Designing a minibinder against the Mth938-like domain-containing protein

The site on the Mth938-like domain-containing protein posed a problem of mixed chemistry. It was built mostly from loops, in which aromatic rings lay among charged side chains and exposed backbone. A binder had to cover the nonpolar surfaces while offering partners to any polar groups that it cut off from water.

Target sequence: MKITHYSFGKIVVDGNEYTQDLIVFPDKIFPSWWRKEGHCLCIEDLAEVLKNNVNILVVGTGAYERMRVPASLIEELKQKGIETFVSNTEKAVDLFNQFMDEGKNVAGAFHLTC

Starting sequence of the 65-residue helical minibinder: SNAAIRERLRRRKREFLQALTDDGLEIREGGGLSAEEVKELEFRYYLLISAAMDFFDAAIRIFEQ

Predicted structure:
Amino acid sequence: MKITHYSFGKIVVDGNEYTQDLIVFPDKIFPSWWRKEGHCLCIEDLAEVLKNNVNILVVGTGAYERMRVPASLIEELKQKGIETFVSNTEKAVDLFNQFMDEGKNVAGAFHLTC
Amino acid sequence: SNAAIRERLRRRKREFLQALTDDGLEIREGGGLSAEEVKELEFRYYLLISAAMDFFDAAIRIFEQ
């Protein structure tokens, strides 16, 4: 998987355009990722990540960083063997691509708008 | 029940926010705007979508236990 474009509300992954929040894995995409609490990420929102046994999670919190990622969630993921990196979505996309280039088993959970 | 109402509101929230996102993209990508105009419109859609999020979050709270 390679992300070639991100702008407010749109992402391009392997030549396909997406306008809904999504989770990108090395070999597949979950294109309708919706969180229970729209402003705050919780472990239930990451069930697909947990099913896929990734070692790294990159979280894009929106172009304007409106999505919160609690420290308690990051610690819970660490206890499950998942190292988590959080940033605005533009930076998160760049970091995801970097981990993919390094051959890491990484997932990217991207909030595309605010 | 309150839980059923909250779920209906969450669905409406998702649909409305997505419609705003798609409308904004159509306008920004449809041509005829300078790069500066595109960035300004993006910021206005950020404010609009944020306000809609706040509205729906408040509406859902009305039906908390």

All structures and changes in binding described here were computed, and none was checked by experiment. Below, residues belong to the binder unless assigned to the target, and the parent sequence means the best design at that point.

Mutant 1 had arginine in place of Lys13, a helix 1 residue that only grazed target Gly38. The mutation was predicted to boost binding. Arg13 hydrogen-bonded to the backbone of target Arg35 and Lys36, possibly because its guanidinium group could present several donors to the loop. Elsewhere, Met53 and Asp57 engaged target Gly38, and Glu42 gained a hydrogen bond to target Tyr64. This became the parent sequence.

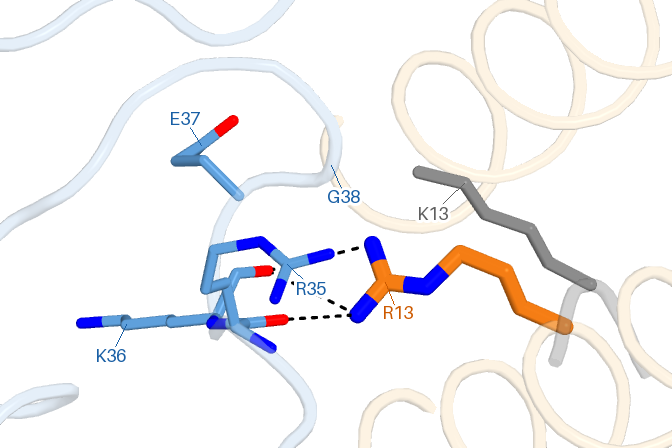
Arginine (orange) in place of Lys13 (gray), with target Arg35, Lys36, Glu37 and Gly38 in blue. Throughout, dashed lines are the polar contacts of just the one model drawn; some don't hold up in repeat predictions, and the text doesn't count them.

Mutant 2 had alanine in place of Arg12, which sat on helix 1 without any lasting contact with the target. The calculation disfavored it, and Arg12 stayed. Alanine made no steady contact either, but the binder adopted a different pose. Direct contacts did not explain the result.

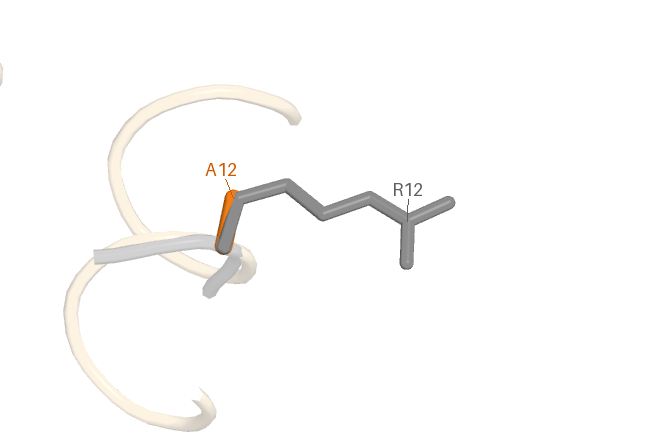
Alanine in place of Arg12, with the old binder laid onto the new pose and no target residue near enough to draw.

Mutant 3 combined methionine in place of Leu25 on helix 1 with leucine in place of Glu42 on helix 2. Leu25 had rested against target Gly9, Lys10 and Thr19, while Glu42 had touched target Phe8 and hydrogen-bonded to target Tyr64. The pair was predicted to be severely damaging and was dropped. No reliable pose emerged. Either altered packing or the loss of the carboxylate could have been responsible.

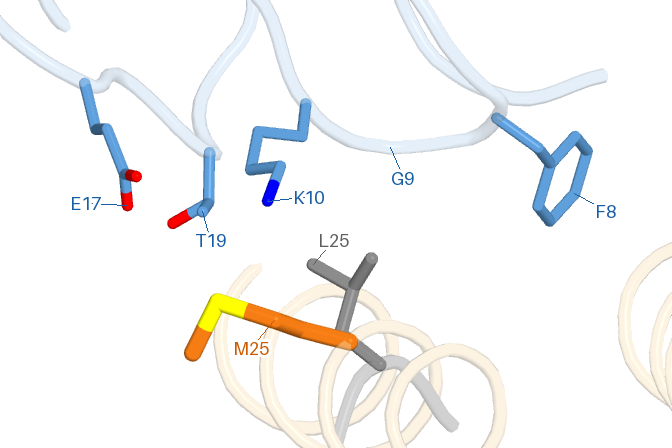
Methionine in place of Leu25, laid onto the earlier pose, with target Phe8, Gly9, Lys10, Glu17 and Thr19.

Mutant 4 carried serine in place of Glu42 and glycine in place of Ser50, both on helix 2. Glu42 had contacted target Phe8 and Tyr64, and Ser50 had hydrogen-bonded to target Arg66. Binding was predicted to diminish sharply, so neither mutation was kept. The binder could not be placed with confidence. Serine lacks glutamate's reach and glycine tends to loosen helices, but their effects could not be separated.

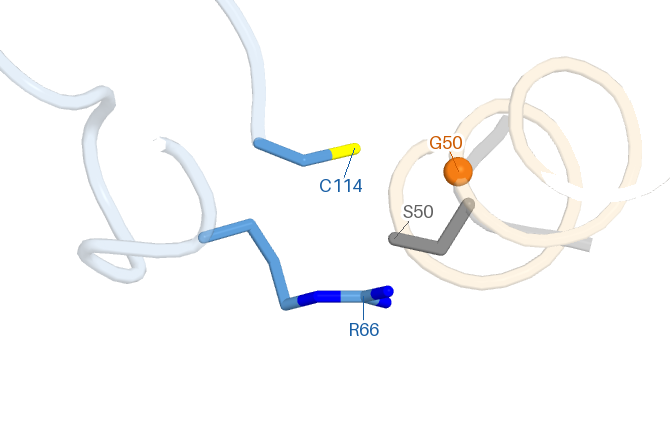
Glycine in place of Ser50, laid onto the earlier pose, with target Arg66 and Cys114.

Mutant 5 had arginine in place of Glu42, the helix 2 neighbor of target Phe8 and Tyr64. It was strongly disfavored by the calculation and was discarded. Again there was no dependable pose, now from a change at this position alone. Reversed charge or extra length may have disrupted the fit beside the two rings.

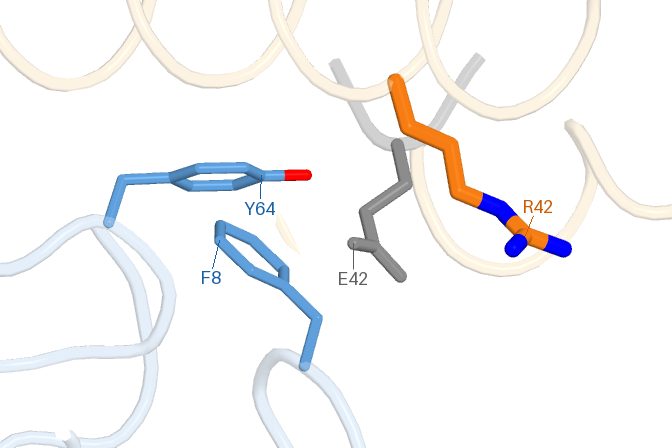
Arginine in place of Glu42, with target Phe8 and Tyr64.

Mutant 6 introduced methionine in place of Gly24, a helix 1 residue with no persistent target contact. This was predicted to be advantageous and entered the parent sequence. Met24 lay against target Phe8, and Arg28 gained a hydrogen bond to target Ser7 while approaching the like charge of target Lys10. Gln18 lost a hydrogen bond to target Thr19, and Thr21 left target Gly9 and Thr113. Covering the ring with a flexible nonpolar chain, and perhaps steadying the helix, probably outweighed those losses.

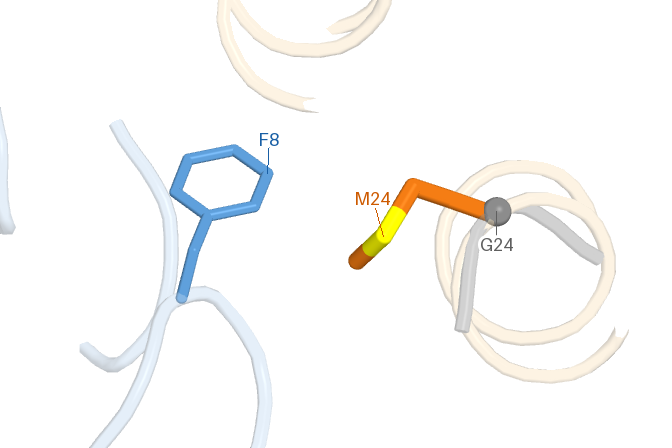
Methionine in place of Gly24, with target Phe8.

Mutant 7 had phenylalanine in place of Leu17, which leaned on target Trp34 from helix 1. The mutation was predicted to diminish binding and was not retained. Phe17 reached target His111 and Thr113 as well as Trp34, but Ile49 lost its contact with target Phe8. The larger ring may have made its new contacts at the expense of helix 2 packing.

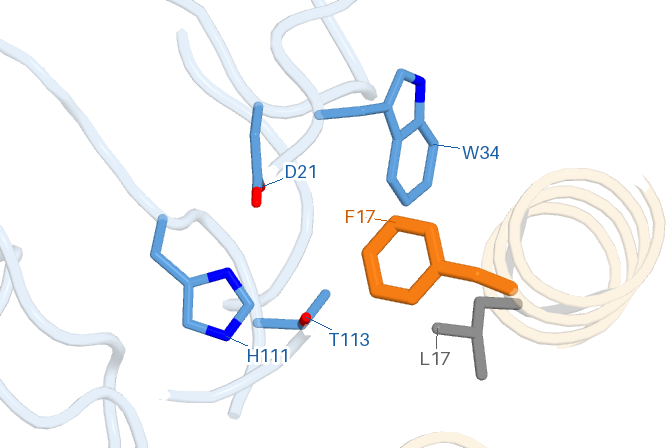
Phenylalanine in place of Leu17, with target Asp21, Trp34, His111 and Thr113.

Mutant 8 carried tyrosine in place of Phe43, a helix 2 ring lying against target Tyr64. It was predicted to be tolerated, with no clear gain, and the parent sequence stood. Tyr43 kept the contact, suggesting that the hydroxyl mattered little. New contacts from Gln18, Ser50 and Asp57 to target Thr19, Cys114 and Glu37, respectively, brought no evident benefit.

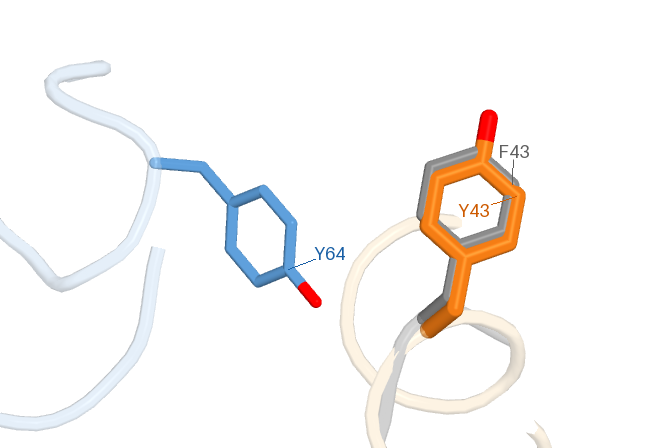
Tyrosine in place of Phe43, with target Tyr64.

Mutant 9 had valine in place of Tyr46, which nestled among target Phe8, Tyr64 and Cys114 from helix 2. The calculation disfavored it, and tyrosine remained. Val46 touched the same residues, but Phe43 lost target Tyr64, while Gln18 and Leu25 gained contacts with target Thr19 and Gly9. Valine probably filled the space less fully, and its branching near the backbone suits helices poorly.

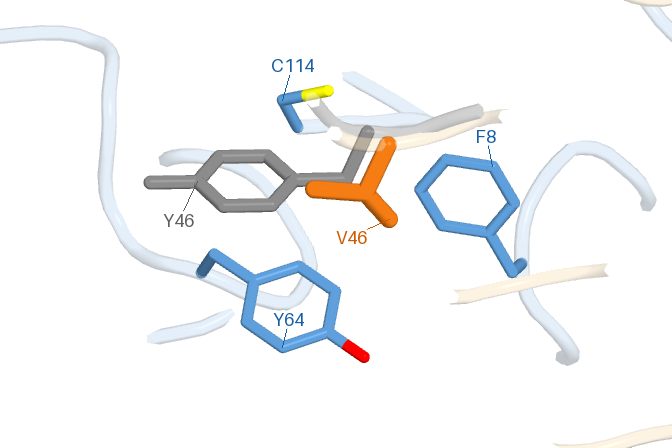
Valine in place of Tyr46, with target Phe8, Tyr64 and Cys114.

Mutant 10 introduced glutamate in place of Met53, a helix 2 residue covering target Gly38 and His39. The predicted effect was neutral, so Met53 stayed. Glu53 preserved both contacts, and Thr21 regained target Thr113. Glutamate's methylene groups may have supplied enough packing while its charge remained accessible to water.

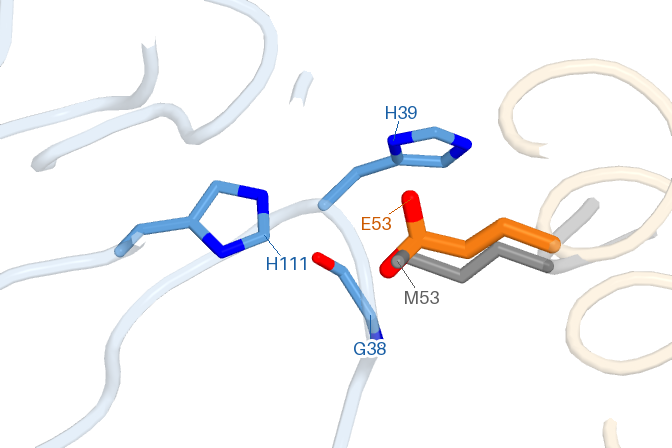
Glutamate in place of Met53, with target Gly38, His39 and His111.

Mutant 11 paired lysine in place of Arg13 with arginine in place of Glu26, both on helix 1. Arg13 had hydrogen-bonded to the backbone of target Arg35 and Lys36, whereas Glu26 had no regular target partner. The calculation favored the pair, and both were carried forward. Lys13 only brushed target Arg35 and Gly38, Arg26 made no steady contact, and Arg10 lost its bond to the backbone of target Lys36. However, Gln18 gained hydrogen bonds to target Thr19 and Gln20, and Ile49 reached target Thr113. The benefit may have been indirect and could not be assigned to either mutation.

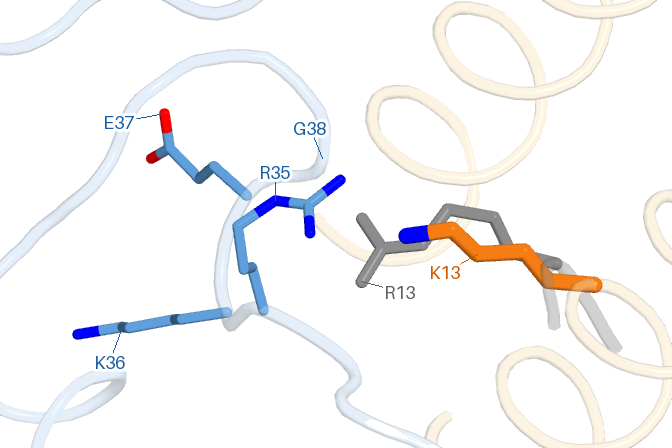
Lysine in place of Arg13, with target Arg35, Lys36, Glu37 and Gly38.

Mutant 12 had histidine in place of Glu42 on helix 2, whose only steady partner by then was target Phe8. It was predicted to be damaging and was set aside. His42 still touched that ring, so the contacts offered no explanation. Together with the other replacements here, it suggested a preference for glutamate's charge or shape.

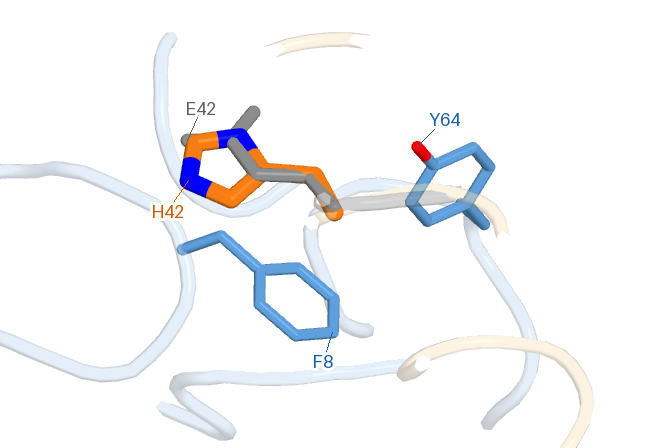
Histidine in place of Glu42, with target Phe8 and Tyr64.

Mutant 13 combined isoleucine in place of Leu25 on helix 1 with tyrosine in place of Arg61 on helix 2. Leu25 had rested on target Thr19, and Arg61 had skimmed target Glu37. Together they were predicted to diminish binding greatly, and both were dropped. Ile25 kept its partner, while Tyr61 found none. Hydrogen bonds from Gln18 to target Gln20 and from Asp57 to target Gly38 disappeared, and Arg28 moved away from target Lys10. Both helices may have shifted, through either mutation or both.

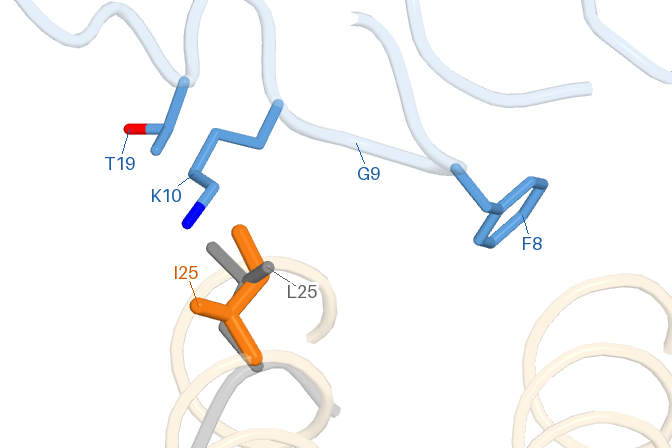
Isoleucine in place of Leu25, with target Phe8, Gly9, Lys10 and Thr19.

Mutant 14 carried histidine in place of Arg28, a helix 1 residue that hydrogen-bonded to target Ser7 and the backbone of target Phe8, close to target Lys10. The calculation strongly disfavored it, and arginine stayed. His28 made no lasting contact, Gln18 lost its bond to target Gln20, and Glu29 approached the like charge of target Glu17. Histidine was probably too short to replace arginine's hydrogen bonds, which appeared to outweigh any repulsion from the nearby lysine.

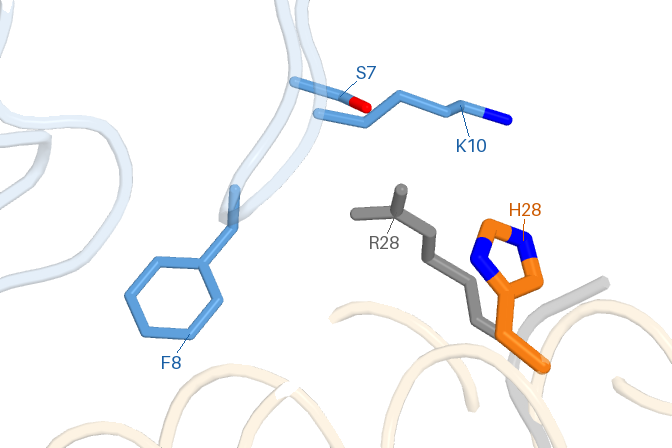
Histidine in place of Arg28, with target Ser7, Phe8 and Lys10.

Mutant 15 had aspartate in place of Glu29, which formed a salt bridge from helix 1 to target Lys10. Predicted binding was essentially unchanged, and the parent sequence kept glutamate. Asp29 maintained the bridge, presumably because the flexible lysine could meet a shorter acid.

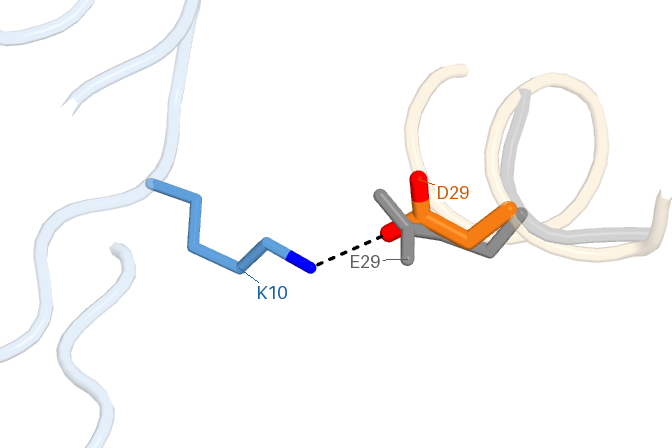
Aspartate in place of Glu29, with target Lys10.

Mutant 16 paired methionine in place of Glu29 on helix 1 with glutamate in place of Asp57 on helix 2. Glu29 had bridged to target Lys10, and Asp57 had hydrogen-bonded to the backbone of target Gly38. The combination was predicted to be highly damaging and was rejected. Met29 lost the bridge, while Glu57 kept its bond but approached the negative charge of target Glu37. Leu17, Gln18 and Ile49 lost interactions with target Trp34, Gln20 and Thr113, although Leu25 and Tyr46 reached target Gly9 and Arg66. Poorer charge pairing at either mutated position was a plausible cause.

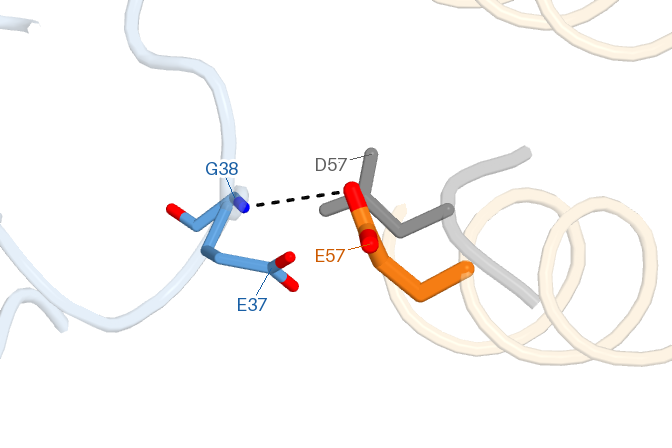
Glutamate in place of Asp57, with target Glu37 and Gly38.

The best design overall was mutant 11: SNAAIRERLRRRKREFLQALTDDMLRIREGGGLSAEEVKELEFRYYLLISAAMDFFDAAIRIFEQ

It differed from the start by methionine in place of Gly24 and arginine in place of Glu26, since position 13 had returned to lysine. The calculation strongly favored it over the starting design and modelled its interface with confidence.

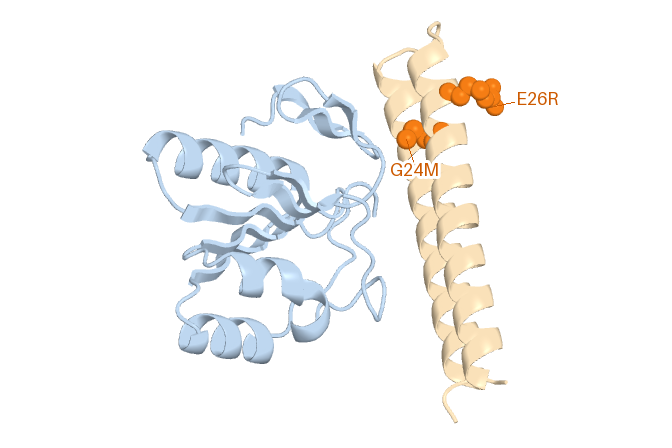
The final complex, with the target in pale blue, the binder in pale orange and the changed side chains, Met24 and Arg26, as orange spheres.

For this target, the predictions favored nonpolar cover over the aromatic residues. Met24, Tyr46 and Ile49 gathered around target Phe8, Phe43 and Tyr46 met target Tyr64, and Leu17 joined Arg14 against target Trp34. Methionine was preferred to glycine at binder position 24, tyrosine to valine at 46, and leucine to phenylalanine at 17. Position 43 accepted either ring tried, and position 53 accepted methionine or glutamate.

Around that packing, the predictions favored a long hydrogen-bond donor, arginine, at position 28 and glutamate at 42, while either acid at 29 served to pair with target Lys10. The preferred model also linked Gln18 to target Thr19 and Gln20, Ser50 and Asp54 to target Arg66, and Asp57 to target Gly38, although none of these binder residues was mutated alone.

The calculations argued most clearly against histidine at position 28 and arginine at 42, and also against histidine at 42 and alanine at 12, even though Arg12 had no steady target contact. Leu25, Ser50, Asp57, Arg61 and the negative charge at 29 were replaced only in strongly disfavored pairs, so the predictions supported keeping them without establishing what each contributed.